# Minibinder design against a Thermithiobacillus YbjN domain-containing protein

The target was a YbjN domain-containing protein from Thermithiobacillus.

Target sequence: MNLIDPVARFFESMGWEANKLEKVPVITSGLQLPNGEVDIYIHAHEDTGRLLVYVRPKGLEVPPDQMRHVAEYLTRANYGLPLGNFEMDMQDGEINFKNSLELVNCELSPEMVRPLVIVGVETVNHYLPGLRQVIEGEATPAQAIAAIEVGTAH

Starting binder: MMSKQDLIRLLIWLLRFFPLEEVLEEFAVETPDYSDDDTAEIMEAVQEAAEELDRRYGRRRRR

Backbone model:
């Protein structure tokens, strides 16, 4: 199953630069967002028809003594998200927003890739300011979420 | 254009999905212009991360 070409076409249609790795089925890109810089890593698992989209905030270092607060913040942010979720490695504090799709008897189109990437990018951008406040010890997870979600209408 | 730190983050992320040998093959293709010192630093970081994953999950999780 070809997953790499539709992903590359999505990035081309956006005018975003993307790097197709040579030895593994991975595409990488990077974006400067209003609230911070992110990497986008995409694993195209063609044997299973599985596409994994990771939006990865850059420049964050989660101190060990804030990891449980950050985990609470991310859990609060996750609750109710329509597509994808934050995850954190509790050993090193690496944070991703992960979205995925598995295809069964159908082909991937750039239009299917779009929400996996765009929703992830928009969600990370939205939650980054509160994430920084929690990392820096400037707000509790509940306070940071309340500040971010005040302006969000559902 | 990719910084040494950005490359290390990418290679460590690749270790979640690919064996160390494939990750190192990707590193060799991506990095023709790094100095010997930077190459050694990147190799050490990647090998240490692979050893940590083995300690955390062991061979059984990778079958």
């Amino acid at each position: 199953m070809n997953l790499i070409d539709p992903v590359a076409r999505f990035f081309e249609s956006m005018g975003w630069e993307a790097n197709k790795l040579e030895k593994v089925p991975v595409i990488t890109s990077g974006l400067q967002l209003p609230n911070g810089e992110v990497d986008i890593y995409i694993h195209a698992h063609e044997d299973t028809g599985r596409l994994l989209v990771y939006v990865r905030p850059k420049g964050l270092e989660v101190p060990p003594d804030q990891m449980r607060h950050v985990a609470e913040y991310l859990t609060r942010a996750n609750y109710g998200l329509p597509l994808g979720n934050f995850e954190m490695d509790m050993q090193d504090g690496e944070i991703n927003f992960k979205n995925s799709l598995e295809l069964v008897n159908c082909e991937l189109s750039p239009e299917m890739v779009r929400p996996l990437v765009i929703v992830g990018v928009e969600t990370v951008n939205h939650y980054l300011p509160g994430l920084r406040q929690v990392i820096e010890g400037e707000a509790t997870p509940a306070q940071a979420i309340a500040a971010i979600e005040v302006g969000t209408a559902h | 254009m990719m910084s040494k730190q950005d490359l290390i983050r990418l290679l460590i992320w690749l270790l979640r999905f690919f064996p160390l040998e494939e990750v190192l093959e990707e590193f060799a293709v991506e990095t023709p212009d790094y100095s010997d010192d930077d190459t050694a630093e990147i190799m050490e970081a990647v090998q240490e991360a692979a050893e940590e994953l083995d300690r955390r999950y062991g061979r059984r999780r990778r079958r």

All structures and binding effects described here were predicted by computation, and none was measured.

## Helix 1 and the target's hydrophobic patch

Step 1 made the swaps p.Leu14Asn, p.Glu52Lys and p.Arg56Tyr in the starting binder. Leu14 had rested on target Leu21, Val24 and Val26. Binder Glu52 had grazed target Gln91, while binder Arg56 lay against it and paired with target Asp89. The predicted outcome was a large loss of affinity, so the start remained the best design so far. Asn14 hydrogen-bonded to target Tyr41, probably poor compensation for leaving a greasy patch. Tyr56 kept only the Gln91 contact, and Lys52 had no steady partner.

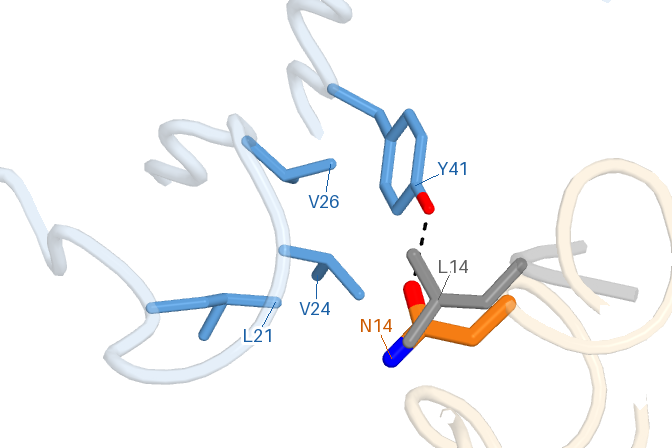
The p.Leu14Asn swap, with the old side chain gray, the new one orange, and target Leu21, Val24, Val26 and Tyr41 blue. Throughout, dashed lines are the polar contacts of just the one model drawn; the text goes by what most predictions agree on, which may be fewer bonds.

Step 2 combined p.Leu14Ala and p.Glu52Ala with p.Arg16Tyr, replacing an arginine salt-bridged to target Glu87. Predicted binding dropped sharply. Tyr16 hydrogen-bonded to target Asp89, but neither alanine held a contact. Ala14 was probably too short to reach the patch.

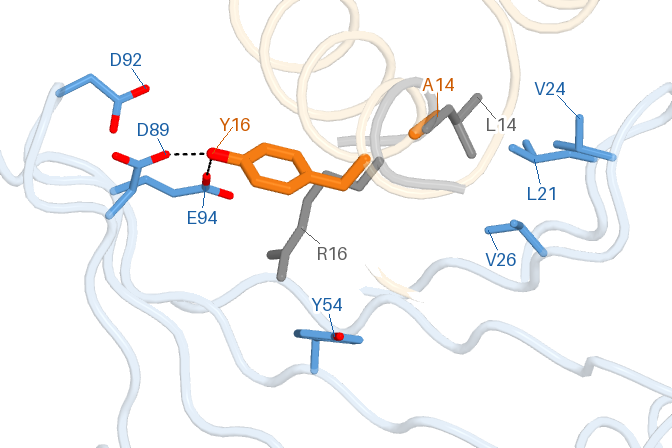
The p.Arg16Tyr and p.Leu14Ala swaps near target Leu21, Val24, Val26 and Asp89.

Step 3 tried p.Arg16Ile, p.Phe18Ile, p.Glu22Met and p.Val29Tyr. Phe18 had covered target Val24, Pro25, Val26 and His43. Binder Glu22 had brushed target Val24, and Val29 had leaned on target Glu22 and Lys23. Modelled engagement of the target waned greatly. The variant could not be placed reliably, so no contacts explained the loss.

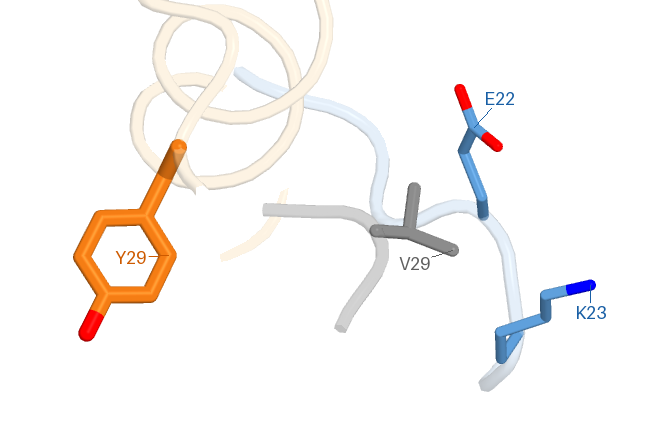
The p.Val29Tyr swap, overlaid on the earlier design's pose, beside target Glu22 and Lys23.

Step 4 introduced p.Leu10Ala, p.Trp13Phe, p.Val29Ala and p.Arg56Leu. Leu10 had touched target Leu21, Thr28 and Tyr41, and Trp13 had spanned target Val26, Tyr41, Tyr54 and Arg56. Adding these swaps was expected to make binding much weaker. Ala10 lost its contacts, Phe13 no longer reached target Val26, and Leu56 could not pair with target Asp89, while Ala29 kept its partners. Thinner hydrophobic coverage and the missing charge may both have mattered.

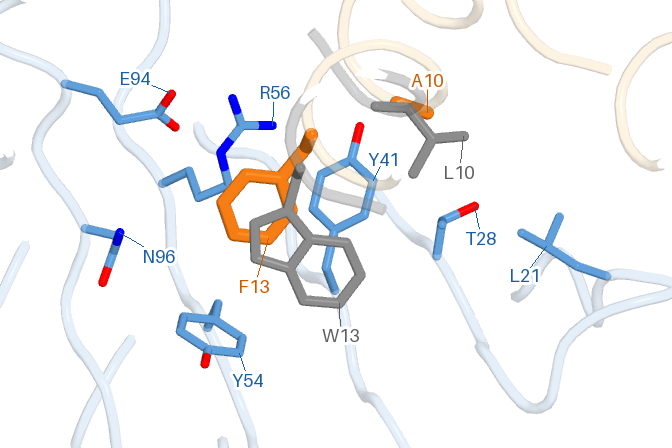
The p.Trp13Phe and p.Leu10Ala swaps among target Leu21, Thr28, Tyr41, Tyr54 and Arg56.

Step 5 brought p.Leu14Gly at the hydrophobic patch, p.Val29Ala beside target Lys23, and p.Glu52His and p.Arg56Leu near target Gln91. With these in place, computed binding fell steeply. Ala29 held its contacts and His52 and Leu56 stayed near Gln91, but Gly14 had no side chain to cover the patch. Glycine may also have loosened the helix.

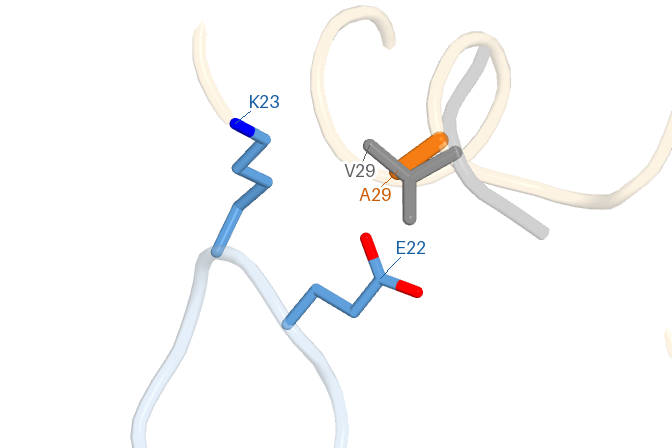
The p.Val29Ala swap beside target Glu22 and Lys23.

## The charged rim and the target loop beside helix 2

Step 6 made p.Arg9Tyr, p.Arg16Pro, p.Glu26Thr and p.Val29Ala. Arg9 had bridged target Asp39 and Glu94 and bonded to the backbone of target Pro57. Glu26 had hydrogen-bonded to the backbone of target Glu22, Lys23 and Val24. The prediction was a large loss of affinity. Tyr9 lay on target Tyr41 and Arg56 and hydrogen-bonded to target Arg56 and Glu94, Pro16 had no lasting contact, and Thr26 only skimmed the loop. Binder Glu30 gained bonds to that loop, apparently too little to offset the lost interactions and a proline's likely strain on the helix.

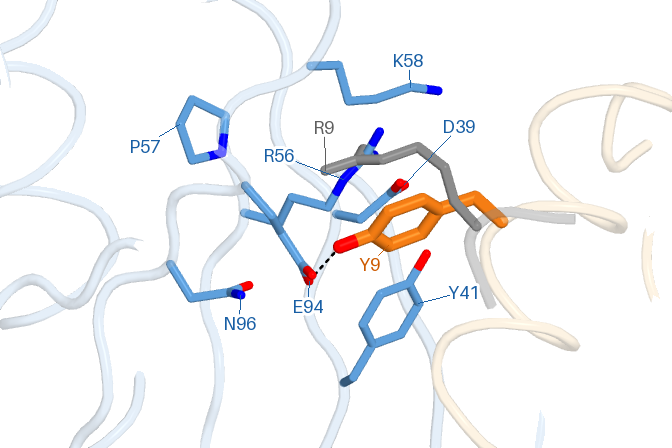
The p.Arg9Tyr swap among target Asp39, Tyr41, Arg56 and Glu94.

Step 7 joined p.Asp6Ile to p.Arg16Glu, p.Phe18Ser and p.Val29Tyr. Asp6 had paired with target Lys58 while sitting near the like charge of target Asp39. Binding, as modelled, dropped heavily, and no dependable pose emerged. Removing an aromatic ring and facing the target's acids with a glutamate were plausible causes.

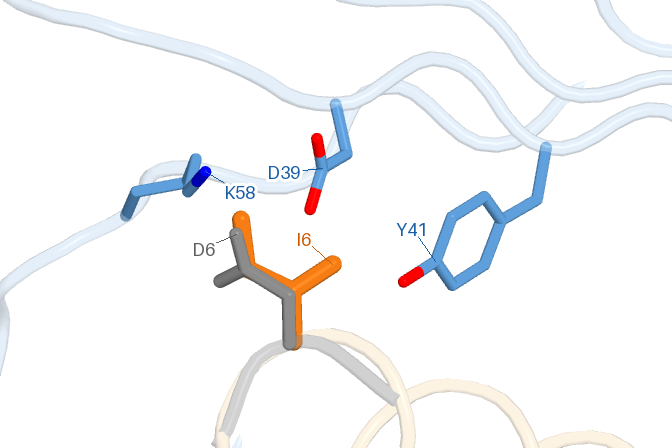
The p.Asp6Ile swap, overlaid on the earlier design's pose, near target Asp39, Tyr41 and Lys58.

Step 8 paired p.Phe18Ser with two charge reversals, p.Glu26Arg at the target loop and p.Arg56Glu opposite target Asp89. Predicted engagement waned severely, leaving the binding geometry uncertain. A carboxylate can accept hydrogen bonds from backbone NH groups whereas arginine cannot, which may have been part of the cost.

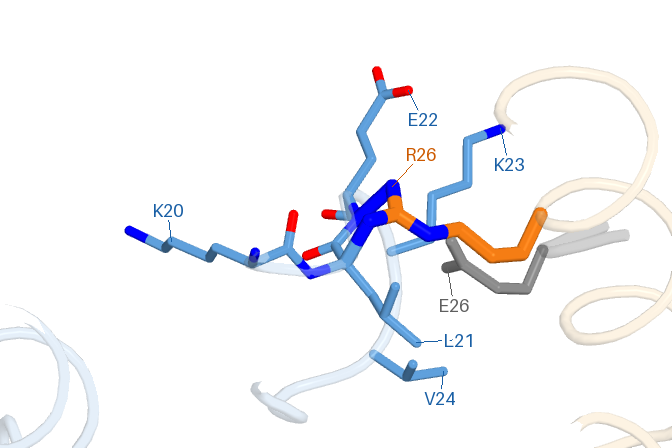
The p.Glu26Arg swap beside target Lys20 through Val24.

Step 9 tested p.Arg9Lys, p.Leu10Met, p.Glu26Ala and p.Glu30Gln. Glu30 had only grazed target Asn19 and Leu21. The set was predicted to make binding far weaker. Met10 kept leucine's partners and Gln30 settled on target Leu21, but Lys9 formed no salt bridges and Ala26 no backbone bonds. Positive charge alone seemed unable to reproduce the contacts of arginine's longer, forked side chain.

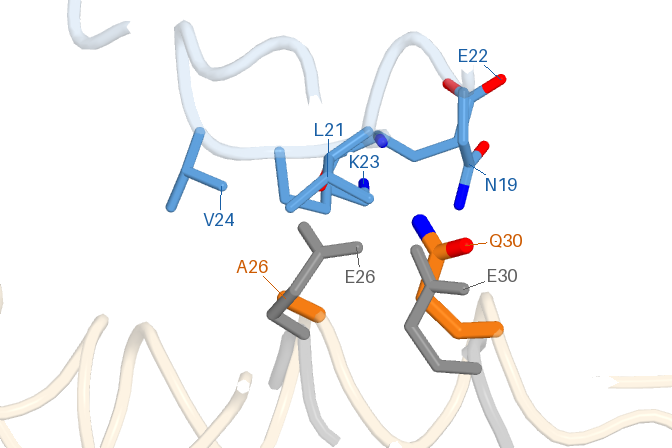
The p.Glu26Ala and p.Glu30Gln swaps along target Asn19 and Leu21 through Val24.

## Helix 1 against the target's strands

Step 10 changed three hydrophobic contacts through p.Leu10Val, p.Leu14Val and p.Phe18Met, and added p.Arg56Tyr near target Gln91. With these swaps, modelled binding fell a long way. The complex was too uncertain to read, although valine's shorter reach and poorer fit to helices could have contributed.

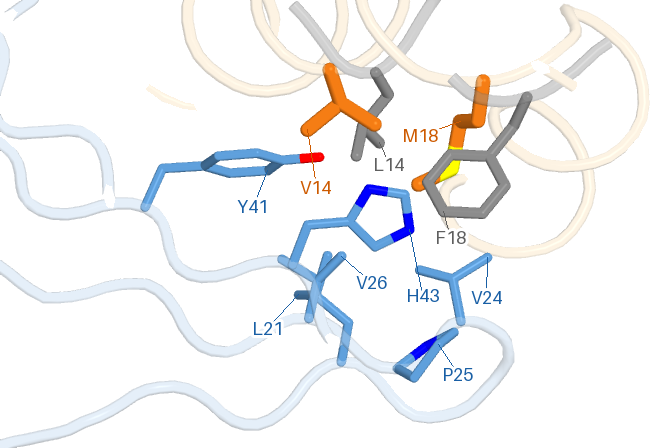
The p.Phe18Met and p.Leu14Val swaps near target Leu21, Val24, Pro25, Val26 and His43.

Step 11 replaced both leucines that touched target Leu21, through p.Leu10Met and p.Leu14Phe, alongside p.Arg56Gln. The computed outcome was a large loss of affinity. Phe14 covered the patch and reached target Tyr41, but Met10 kept only Tyr41, binder Trp13 left target Val26, and Gln56 lacked the salt bridge. The bulkier ring may have displaced its neighbours.

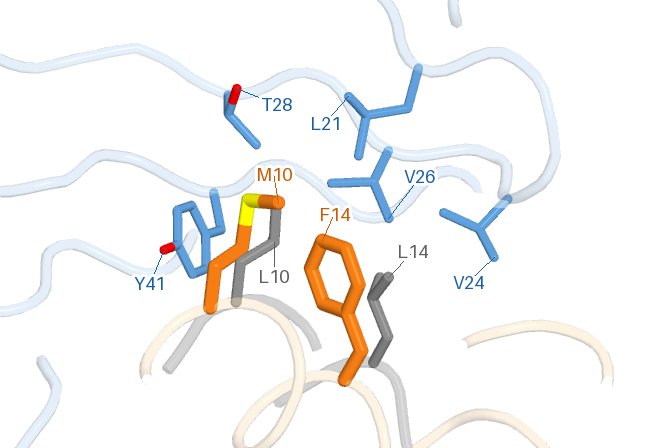
The p.Leu14Phe and p.Leu10Met swaps over target Leu21, Val24, Val26, Thr28 and Tyr41.

Step 12 comprised p.Arg9Val, p.Leu10Trp, p.Leu14Trp and p.Phe17Arg. Phe17 had nestled against target His43, Leu52 and Tyr54. Expected binding dropped drastically. With no trustworthy placement, crowding by the tryptophans and a charge at a hydrophobic site were only possible explanations.

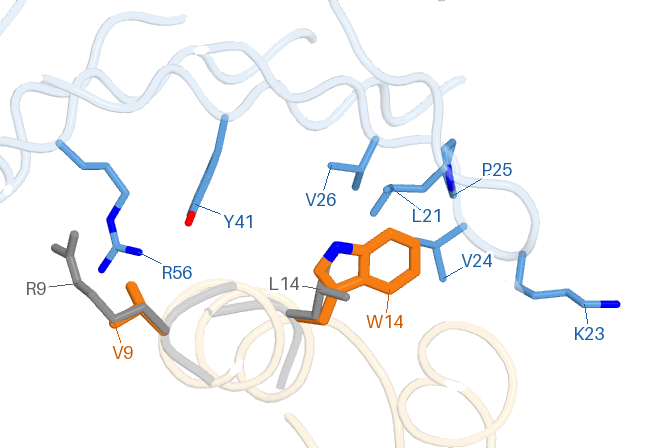
The p.Arg9Val and p.Leu14Trp swaps, overlaid on the earlier design's pose, near target Leu21, Val26, Tyr41 and Arg56.

Step 13 replaced three salt-bridging arginines through p.Arg9His, p.Arg16Tyr and p.Arg56Asn. Predicted engagement waned. His9 lay against target Arg56, Tyr16 hydrogen-bonded to target Asp89, and Asn56 scarcely reached target Gln91. These largely neutral groups probably suited the acidic rim less well.

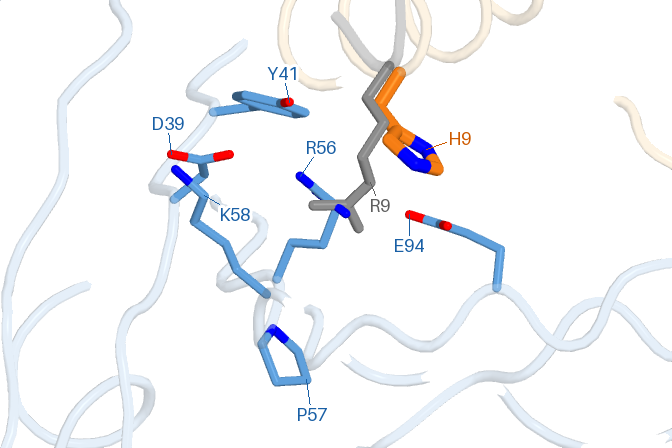
The p.Arg9His swap among target Asp39, Arg56, Pro57 and Glu94.

Step 14 made p.Leu10Arg and p.Phe17Thr, at contacts with target Tyr41 and Tyr54 respectively, plus p.Glu52Gln. Together they were expected to weaken binding. Arg10 retained leucine's partners, Gln52 had none, and Thr17 merely brushed target His43. Losing the ring at position 17 was a likely cost, though it was not tested alone.

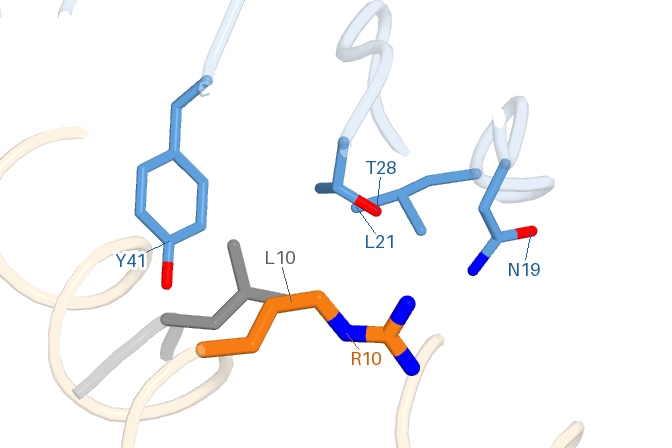
The p.Leu10Arg swap beside target Asn19, Leu21, Thr28 and Tyr41.

## The interface edges and the acidic cluster

Step 15 combined p.Val29Ala and p.Glu30Gln, both facing the target loop, with p.Tyr57His, where tyrosine had no steady partner. With these in place, predicted binding rose, and all three swaps were carried forward in the new best design so far. Ala29 touched target Glu22, Gln30 grazed target Leu21, and His57 stayed free. These small contact changes did not explain the gain.

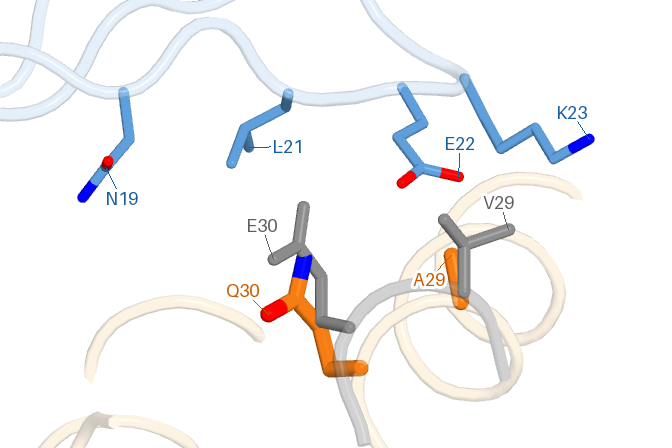
The p.Val29Ala and p.Glu30Gln swaps beside target Asn19, Leu21, Glu22 and Lys23.

Step 16 added p.Arg16Lys, p.Met43Tyr and p.Arg59Gly to that design. Arg16 had lain on target Tyr54 and paired with target Glu87, while the other two had no regular contact. The predicted outcome was little change in affinity, and the swaps were not kept. Lys16 bridged target Asp89, Asp92 and Glu94, but binder Arg9 lost Glu94, suggesting a roughly even trade.

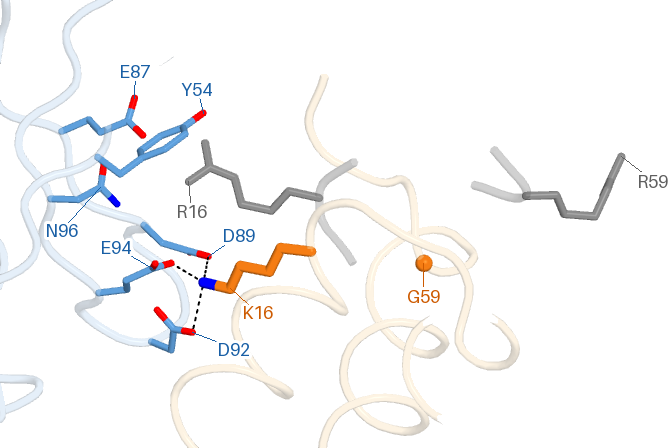
The p.Arg16Lys and p.Arg59Gly swaps with target Tyr54, Glu87, Asp89, Asp92 and Glu94.

Step 17 tried p.Trp13Phe, p.Arg16Glu, p.Glu25His and p.Glu26Gly. In the best design so far, Trp13 also reached target His43, Glu25 skimmed target Lys23, and Glu26 still held the loop backbone. Computed binding dropped sharply, with no credible pose. A smaller ring, repulsion between acids and lost backbone bonds could each have contributed.

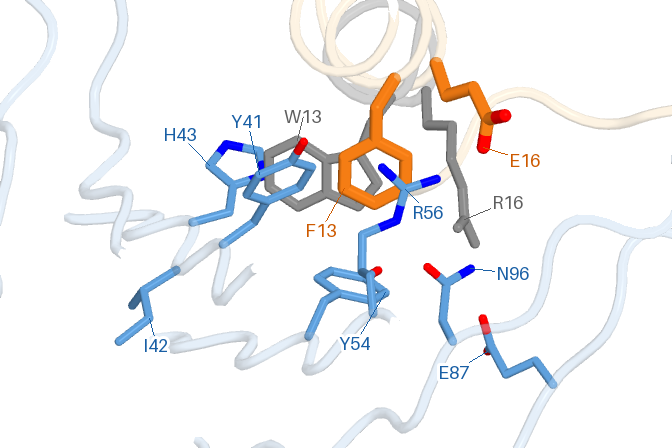
The p.Trp13Phe and p.Arg16Glu swaps near target Tyr41, His43, Tyr54 and Glu87.

Step 18 introduced p.Lys4Val, p.Leu10Ala, p.Arg16Lys and p.Phe17Tyr. Lys4 had no steady contact, Leu10 and Phe17 had their original hydrophobic partners, and Arg16 paired with target Glu87. Modelled engagement intensified, and all four swaps joined the best design so far. Lys16 bridged target Asp89, Asp92 and Glu94, Tyr17 lay on target Tyr54, and binder Met2 gained target Asn19. Val4 stayed free and Ala10 hardly reached the target, while binder Arg9 and Arg56 each lost a salt bridge. Lysine plausibly suited the acidic cluster, but it had brought no net gain in step 16, so no single swap could be credited.

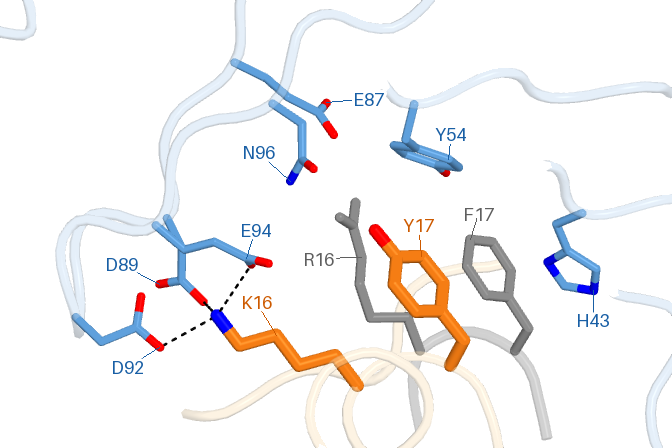
The p.Arg16Lys and p.Phe17Tyr swaps among target His43, Tyr54, Asp89, Asp92 and Glu94.

Step 19 made p.Leu14Glu, p.Lys16His, p.Glu26Arg and p.Arg62Trp. The first three positions had held the hydrophobic patch, acidic cluster and loop backbone, and Arg62 had paired with target Glu87 and Glu94. These additions were predicted to make binding much weaker, and they were discarded. No reliable contacts could be read, but each swap probably mismatched the chemistry of its site.

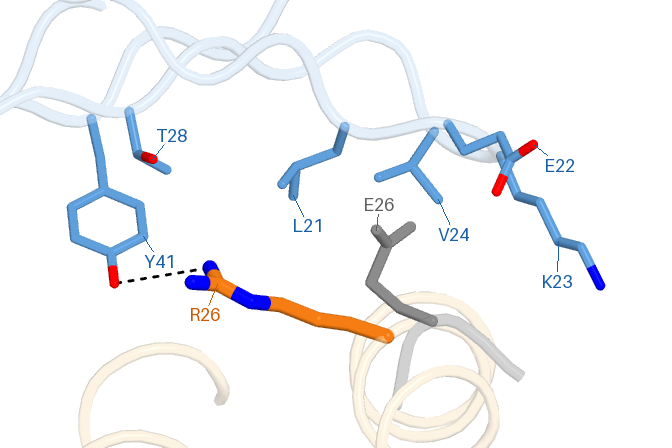
The p.Glu26Arg swap with target Leu21 through Val24, Thr28 and Tyr41.

## The whole interface

The best design overall came from step 18. It carried p.Lys4Val, p.Leu10Ala, p.Arg16Lys, p.Phe17Tyr, p.Val29Ala, p.Glu30Gln and p.Tyr57His, and was predicted to bind better than the start, with a confidently modelled interface.

Final binder: MMSVQDLIRALIWLLKYFPLEEVLEEFAAQTPDYSDDDTAEIMEAVQEAAEELDRRHGRRRRR

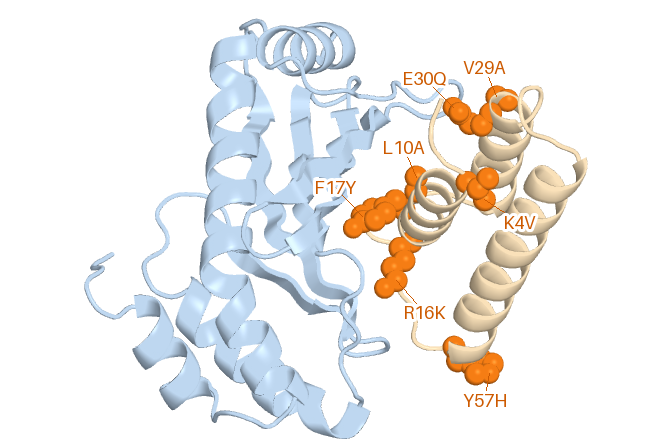
The final complex, with the target pale blue, the binder pale orange, and side chains that differ from the start as orange spheres.

Because swaps always came in groups, the preferences of single positions were inferences. The predictions favored a hydrophobic centre, with binder Trp13 over target Val26, Tyr41 and Tyr54, Leu14 on target Leu21, Val24 and Val26, and Phe18 over target Val24 through Val26 and His43. Position 17 did best with phenylalanine or tyrosine against target Tyr54.

Around that centre, they favored binder Glu26 on the target's loop backbone, Arg9 at target Asp39, and lysine or arginine at position 16 facing the acidic cluster. Binder Asp6 at target Lys58, Arg56 by target Gln91, and Arg62 at target Glu87 and Glu94 completed the rim, while positions 10 and 29 could be as small as alanine. The predictions disfavored designs that made Leu14 smaller, bulkier or polar, shrank Trp13, removed the rings at 17 or 18, replaced binder Arg9, Glu26 or Arg56, or gave up the positive charge at 16.